Q: The target is methylated-DNA--[protein]-cysteine S-methyltransferase from Betaproteobacteria.

Target sequence: MFNAVIEAPFGKVGIRTGDGAVREIVYLPESTRAFAPDCPLAERAVAQITRYFASAQVDFDLPLAPLGTAFQRRVWDGICAIGAGEVLTYGTLAKRIGSISARAVGQACGSNPFPIVIPCHRVVSASGIGGFAHHGGDGFFRDVKRWLLTHEGVSIR

Starting binder: GFEAELRREIRRLRRNIRRSIRRAAAAGDAEARASYERLLRGFEAALRRARTADERLEVLIRFQQAFFELSDAIN

In silico complex, binder last:
Amino acid sequence: MFNAVIEAPFGKVGIRTGDGAVREIVYLPESTRAFAPDCPLAERAVAQITRYFASAQVDFDLPLAPLGTAFQRRVWDGICAIGAGEVLTYGTLAKRIGSISARAVGQACGSNPFPIVIPCHRVVSASGIGGFAHHGGDGFFRDVKRWLLTHEGVSIR
Amino acid sequence: GFEAELRREIRRLRRNIRRSIRRAAAAGDAEARASYERLLRGFEAALRRARTADERLEVLIRFQQAFFELSDAIN
Repeated sequence: MFNAVIEAPFGKVGIRTGDGAVREIVYLPESTRAFAPDCPLAERAVAQITRYFASAQVDFDLPLAPLGTAFQRRVWDGICAIGAGEVLTYGTLAKRIGSISARAVGQACGSNPFPIVIPCHRVVSASGIGGFAHHGGDGFFRDVKRWLLTHEGVSIR
Repeated sequence: GFEAELRREIRRLRRNIRRSIRRAAAAGDAEARASYERLLRGFEAALRRARTADERLEVLIRFQQAFFELSDAIN
């Protein structure tokens, strides 16, 4: 059960809160029914995410539930250091957080419970800076990632 | 409607992960193969636990994200 489902340029965004923290942010298809936040923390999250949709150069200040393994949190912390308008490859991020494989970083990116706020969309493949070739990914998540990067002023083909 | 589209998207993701397993196997990339196999097992297990169409949609979206990011990192 979401505490809010809001309009987004690419569809909808669902927000879950509990125990004084944001627990999950979920990209949702356009057909999902939107509804207003039902608690103060969800209102705060909605306000900040809505500001982000209006302007990419914003800071998030939200209490996030302490989810994930120690490794996942190390990757997510490293992702949070990437600014809007910047990207890193999975390999470069791996090197920054200490001798972990690019593939392990990709797995951690895929497990991110707080997309947008933890900006995993800013991590891309080396080949992806010149194009999104040949992964077996779906169209919706790729389209969301493309929208977010374009919104931030990153040229992605 | 909604449930039919959901079933089609679940089948599509399953098919795409399986194709990536086959490609990794053909390339001799044991680490990638194992990663995609774990992803598929996790997806199927999460689908079995989902009780409603809405829960299945959330599983689908999480695993679409996981599959995309894993694939992007491998390639």

A: All structures and outcomes here come from comparing computed predictions, with nothing measured.

Q: What does Asp54Glu + Phe67Leu + Glu69Lys do to the binder?

A: Asp54 has no steady contact and Phe67 grazes target Gly136, while Glu69 hydrogen-bonds to target Tyr90 and pairs with Lys145. The variant ranks far lower, so the start remains the incumbent. It has no reliable placement, plausibly because lysine at 69 repels target Lys145.

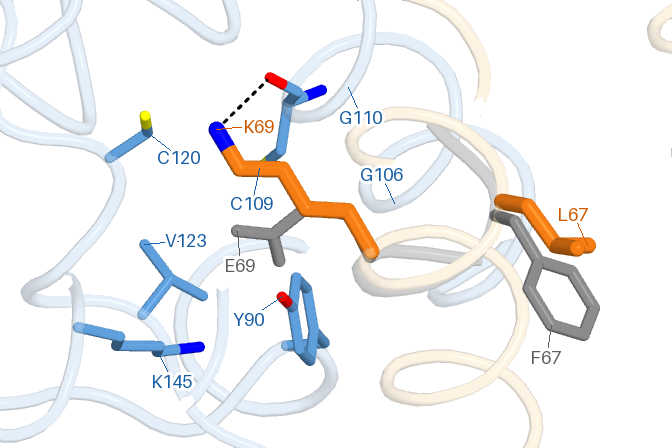
Glu69Lys + Phe67Leu near target Tyr90 and Lys145, with old side chains gray, new ones orange and target residues blue. Here and below, any dashes link polar atoms that lie close in one sampled model; some don't hold up in repeat predictions, and the text doesn't count them.

Q: And Ala32Asp + Ile61Tyr?

A: Ala32 skims target Arg103, and Ile61 skims target Val26 through Pro29. Predicted affinity is essentially unchanged, and the incumbent stays. Asp32 forms a salt bridge with Arg103 and Tyr61 lies against target Leu28, Pro29 and Phe140, but contacts lost by binder Gln64, Gln65 and Phe68 may cancel those gains.

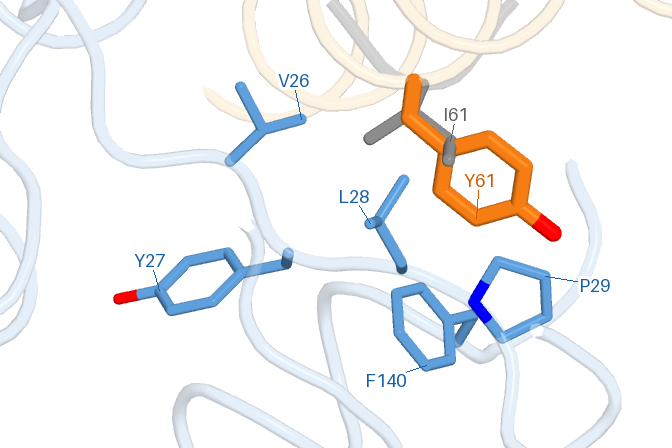
Ile61Tyr beside target Leu28, Pro29 and Phe140.

Q: What about Ser35Ala + Gln64Ala?

A: Ser35 hydrogen-bonds to target Gln107, and Gln64 rests on target Asp138. This is a poorer predicted binder. Ala64 meets target Phe141 instead, and Ala35 lacks the hydroxyl for its hydrogen bond. That loss, with reduced packing elsewhere, may explain the drop.

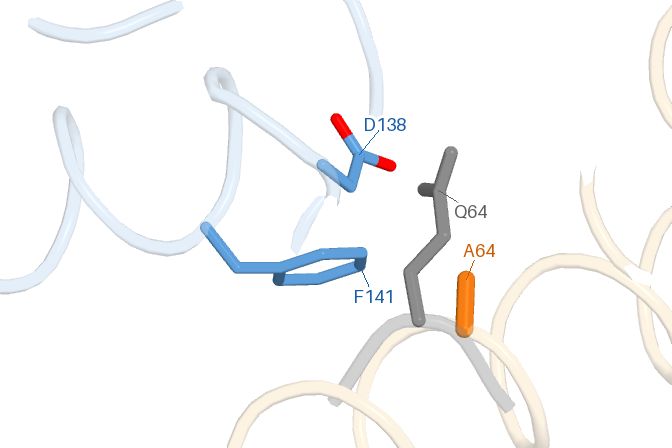
Gln64Ala with target Asp138 and Phe141.

Q: How does Ala73Ile + Ile74Trp fare?

A: Ala73 sits against target Tyr90, and Ile74 against target Arg103. Predicted affinity is far lower. No dependable complex emerges, perhaps because this end of the binder's third helix has little room for added bulk.

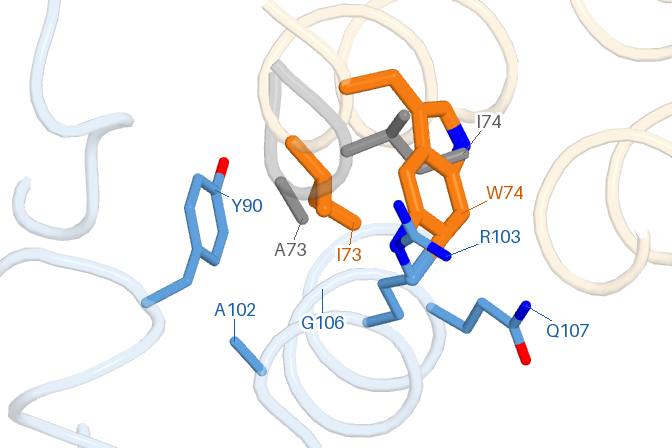
Ala73Ile + Ile74Trp near target Tyr90 and Arg103.

Q: And Phe67Thr + Ala73Trp?

A: Phe67 only brushes target Gly136, while Ala73 contacts target Tyr90. The pair is predicted to diminish binding sharply. The binder's position becomes uncertain, and since this step and the previous one both enlarge Ala73, crowding there is a reasonable suspicion.

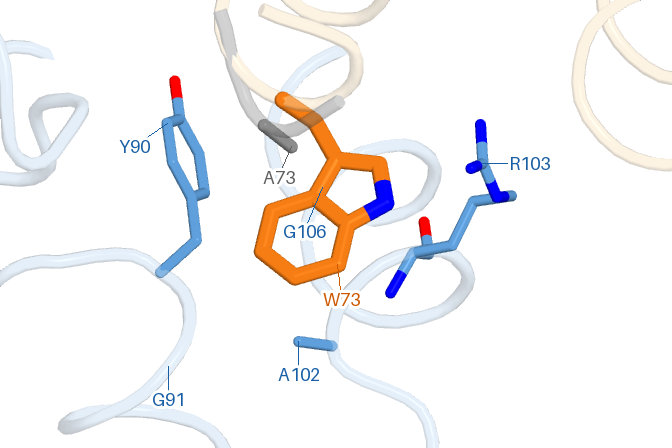
Ala73Trp among target Tyr90, Ala102 and Gly106.

Q: What happens with Arg23Gln + Glu31Ile + Arg62Tyr?

A: Arg23 grazes target His134, Glu31 grazes target Ser101 and Arg103, and Arg62 forms a salt bridge with target Glu24. The design ranks far lower. There is no trustworthy arrangement to inspect, though tyrosine cannot supply the positive charge that Glu24 probably favors.

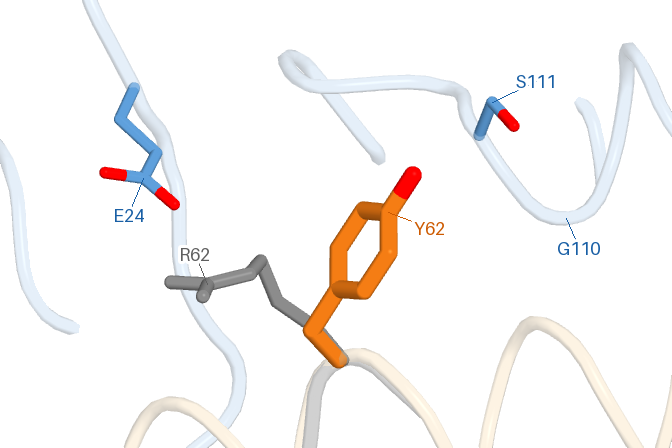
Arg62Tyr, laid onto the incumbent's pose, near target Glu24 and Ser111.

Q: What of Ile61Glu + Ala73Leu?

A: Ile61 lightly touches target Val26 through Pro29, and Ala73 leans on target Tyr90. The result is a much poorer predicted binder. It finds no convincing fit; a charge beside a largely nonpolar stretch and extra bulk at 73 could each be responsible.

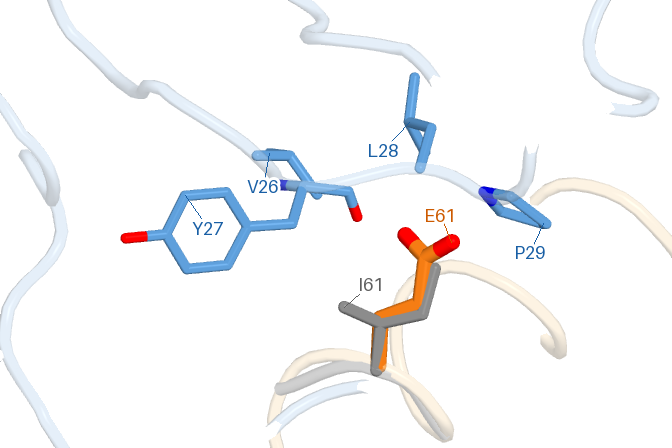
Ile61Glu, overlaid on the incumbent's pose, beside target Val26 through Pro29.

Q: And Asp29Tyr + Phe68Trp?

A: Asp29 pairs with target Arg103, while Phe68 nestles among target His135, Phe141, Arg142 and Lys145. Predicted affinity is much lower. The docking is uncertain, but the edits remove a salt bridge and may overfill the space around the phenyl ring.

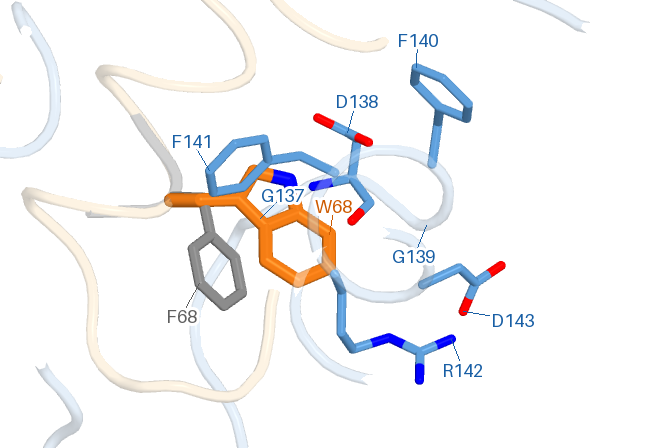
Phe68Trp, superimposed on the incumbent's pose, near target Phe141 and Arg142.

Q: How about Ser35Asp + Glu58Leu?

A: Ser35 hydrogen-bonds to target Gln107. Glu58 touches target Phe2 and pairs with Arg16, but also lies near the target's negative Glu24. This variant ranks higher and becomes the incumbent. Asp35 keeps the Gln107 bond and adds a salt bridge to target Arg103, while Leu58 rests against target Met1 and Phe2. The new charge pair, relief from repulsion or both may account for the gain.

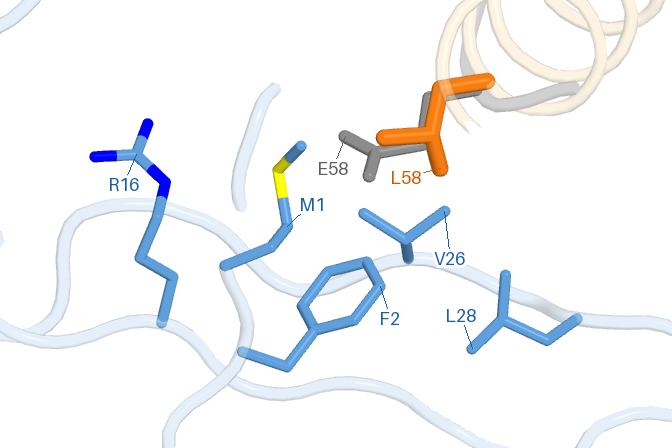
Glu58Leu with target Met1, Phe2 and Arg16.

Q: From there, what does Asp29Lys + Glu69Leu + Asp72Asn do?

A: Asp29 pairs with target Arg103, and Glu69 and Asp72 both bond to target Tyr90 and Lys145. The step is predicted to diminish binding greatly. No clear binding mode remains, probably because the edits strip acidic partners from positive target residues.

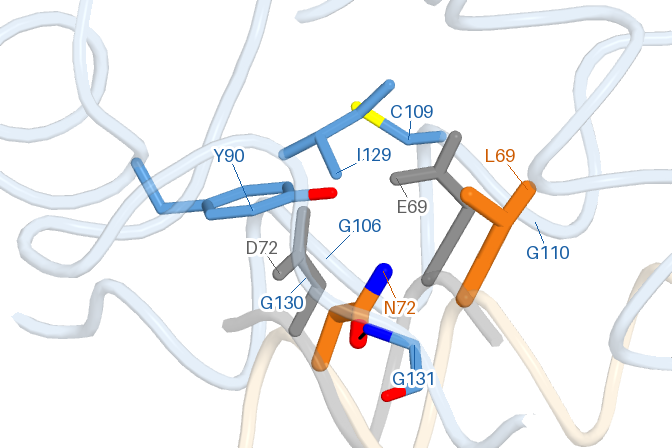
Glu69Leu + Asp72Asn near target Tyr90, Cys109 and Gly110.

Q: And Glu31Ser + Leu57His + Ile74Trp?

A: Glu31 forms a salt bridge with target Arg103, Ile74 leans on that arginine, and Leu57 contacts target Pro29. Predicted affinity is lower. Ser31 and Trp74 only skim the target and His57 has no steady partner, so looser contact is the likely cause. Trp74 still allows a placed complex here, which hints that Ala73Ile is the more disruptive half of their earlier pairing.

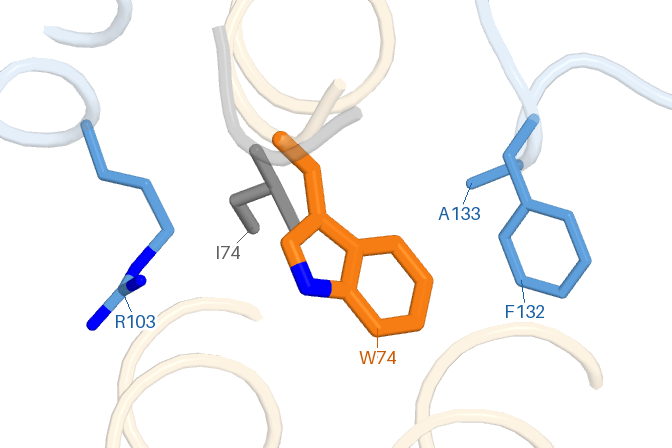
Ile74Trp beside target Arg103 and Phe132.

Q: What comes of Ser20Asn + Arg62Thr + Gln64Tyr?

A: Ser20 brushes target His135, Arg62 pairs with target Glu24, and Gln64 has no steady contact in this incumbent. The variant ranks far lower. Tyr64 reaches target Phe141 and the Gly139 backbone, but Asn20 is disengaged and Thr62 merely grazes target Gly110. As with Arg62Tyr, the missing salt bridge is a likely contributor.

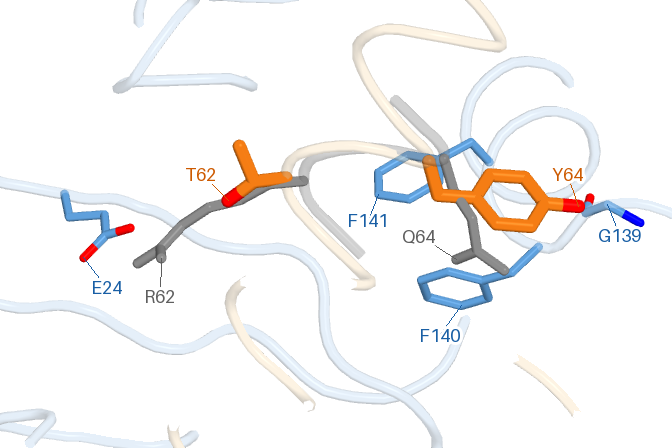
Arg62Thr + Gln64Tyr with target Glu24, Gly139 and Phe141.

Q: What about Leu57Phe + Ala66Lys + Glu69Phe?

A: Leu57 touches target Pro29, Ala66 skims target Gly110, and Glu69 bonds to target Tyr90 and Lys145. This is a better predicted binder and the new incumbent. Phe57 covers target Leu28 and Pro29, Lys66 hydrogen-bonds to target Ser111, and Phe69 fits against target Tyr90, Cys109, Gly110 and Cys120. Aromatic packing may compensate for the lost salt bridge, especially as binder Asp72 still pairs with Lys145, though no edit can be credited alone.

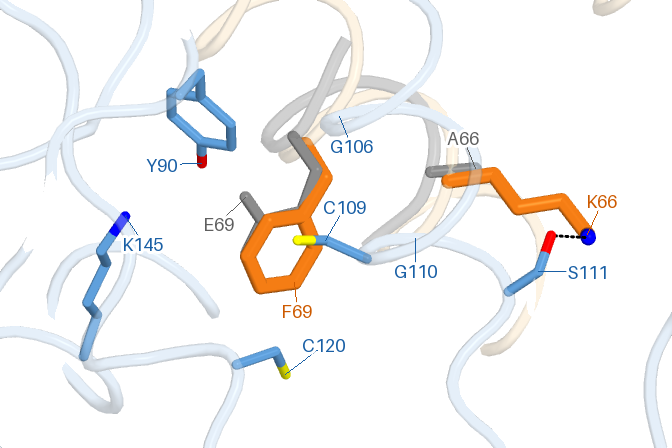
Ala66Lys + Glu69Phe among target Tyr90, Cys109, Ser111 and Cys120.

Q: And Arg62Tyr + Gln64Met + Phe69Lys?

A: Arg62 pairs with target Glu24, Gln64 now contacts target Gly137 and Phe141, and Phe69 occupies the patch by target Tyr90. Predicted affinity is far lower. The binder cannot be placed with confidence, echoing earlier steps containing Tyr62 or Lys69. Losing a charge pair and burying a lysine could both be costly.

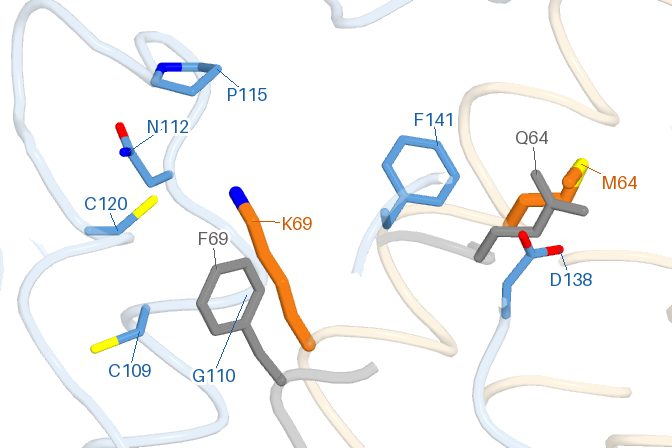
Gln64Met + Phe69Lys near target Cys109, Cys120 and Phe141.

Q: How does Glu31Gly + Asp35Ser fare?

A: Both acids form salt bridges with target Arg103, and Asp35 also bonds to target Gln107. The edits are predicted to boost binding, and both pass into the incumbent. Arg103 now hydrogen-bonds to the Gly31 backbone and to the restored Ser35. Glycine might permit a closer approach, but the contacts do not clearly explain the gain.

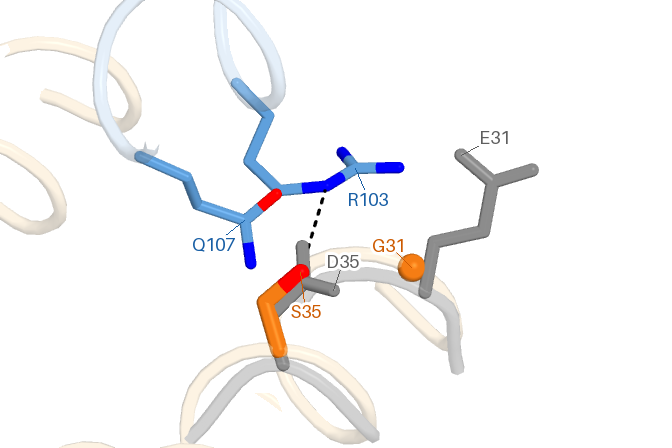
Glu31Gly + Asp35Ser beside target Arg103 and Gln107.

Q: What does Ser35Gln + Ala73Tyr do?

A: Ser35 bonds to target Arg103, and Ala73 rests on target Tyr90. The design ranks far lower. Tyr73 reaches target Ala102 and Arg103 as well, but Gln35 loses the hydrogen bond, and binder Leu70 and Ile74 lose their packing. The large ring may prop the helix away from the surface.

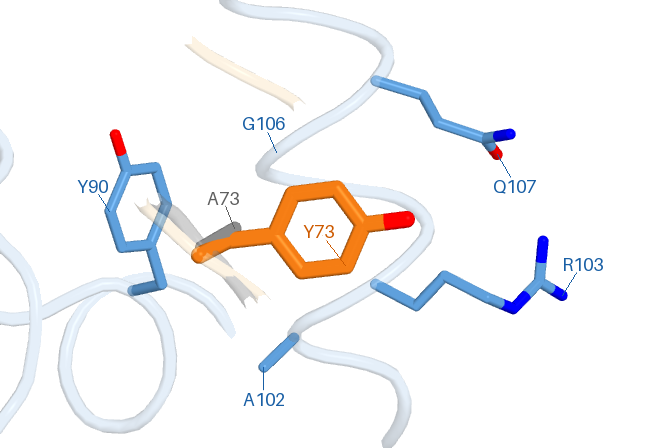
Ala73Tyr among target Tyr90, Ala102 and Arg103.

Q: And Phe68Glu + Ala73Leu?

A: Phe68 lies against target Phe141, Arg142 and Lys145, with Ala73 on target Tyr90. This is a far poorer predicted binder. Glu68 hydrogen-bonds to the target backbone from Gly139 to Arg142 but approaches the negative Asp138. Leu73 adds contact with target Arg103 and Gly106, while binder Ser35 lets go of Arg103. Repulsion and crowding probably outweigh the new bonds.

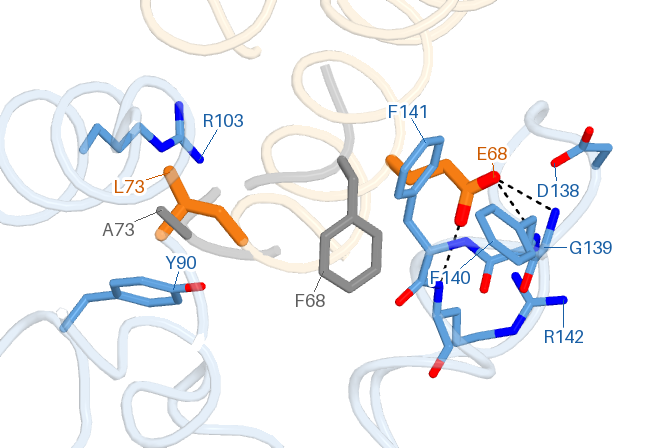
Phe68Glu + Ala73Leu with target Tyr90, Arg103, Asp138 and Phe141.

Q: What about Asp29Glu + Leu70Arg?

A: Asp29 now only grazes target Arg103, whereas Leu70 lies against target Arg103 and Gln107. Predicted affinity is much lower. Glu29 has no steady partner and Arg70 retains only Gln107, while binder Ser35 loses its hydrogen bond and Phe69 leaves target Tyr90. A positive charge beside Arg103 plausibly unsettles the region.

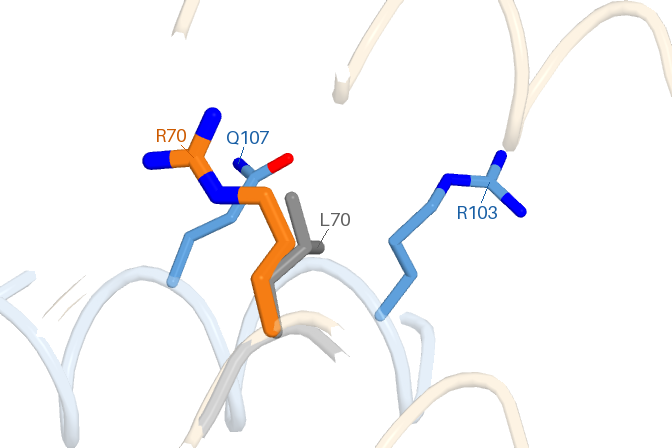
Leu70Arg beside target Arg103 and Gln107.

Q: Which design is best overall?

A: It is the incumbent carrying Glu31Gly + Leu57Phe + Glu58Leu + Ala66Lys + Glu69Phe, which ranks far higher than the start.

Its sequence: GFEAELRREIRRLRRNIRRSIRRAAAAGDAGARASYERLLRGFEAALRRARTADERFLVLIRFQQKFFFLSDAIN

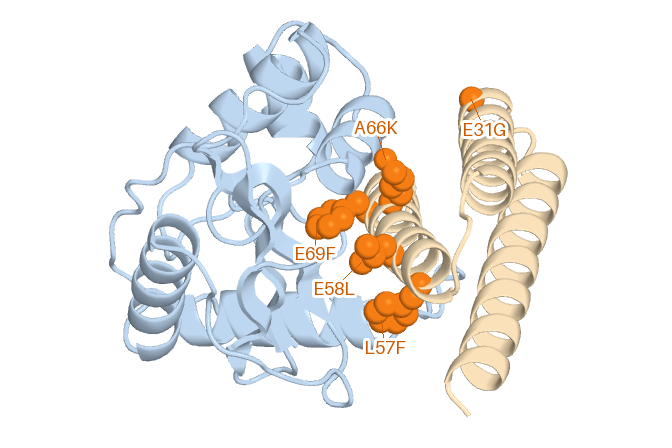
The whole final complex, with the target pale blue, the binder pale orange and side chains that differ from the start as orange spheres.

Q: What does this target want from a binder?

A: The predictions favor an interface carried mainly by the binder's third helix. Nonpolar Phe57 and Leu58 cover target Leu28, Pro29 and Phe2. Aromatic Phe68 meets target Phe141, and Phe69 fills the patch formed by target Tyr90, Cys109 and Cys120. Around them, binder Arg62 and Asp72 complement target Glu24 and Lys145, while binder Gln65 and Lys66 hydrogen-bond along target Gly110 to Asn112. Target Arg103 is best served by packing from binder Leu70 and Ile74 and hydrogen bonds from small residues at 31 and 35.

They also favor keeping alanine at binder position 73, since every variant that enlarges it ranks far lower. They argue against lysine at 69, arginine at 70, tryptophan or glutamate at 68, and removing Arg62. Because the edits always come in groups, each preference for a single position remains an inference.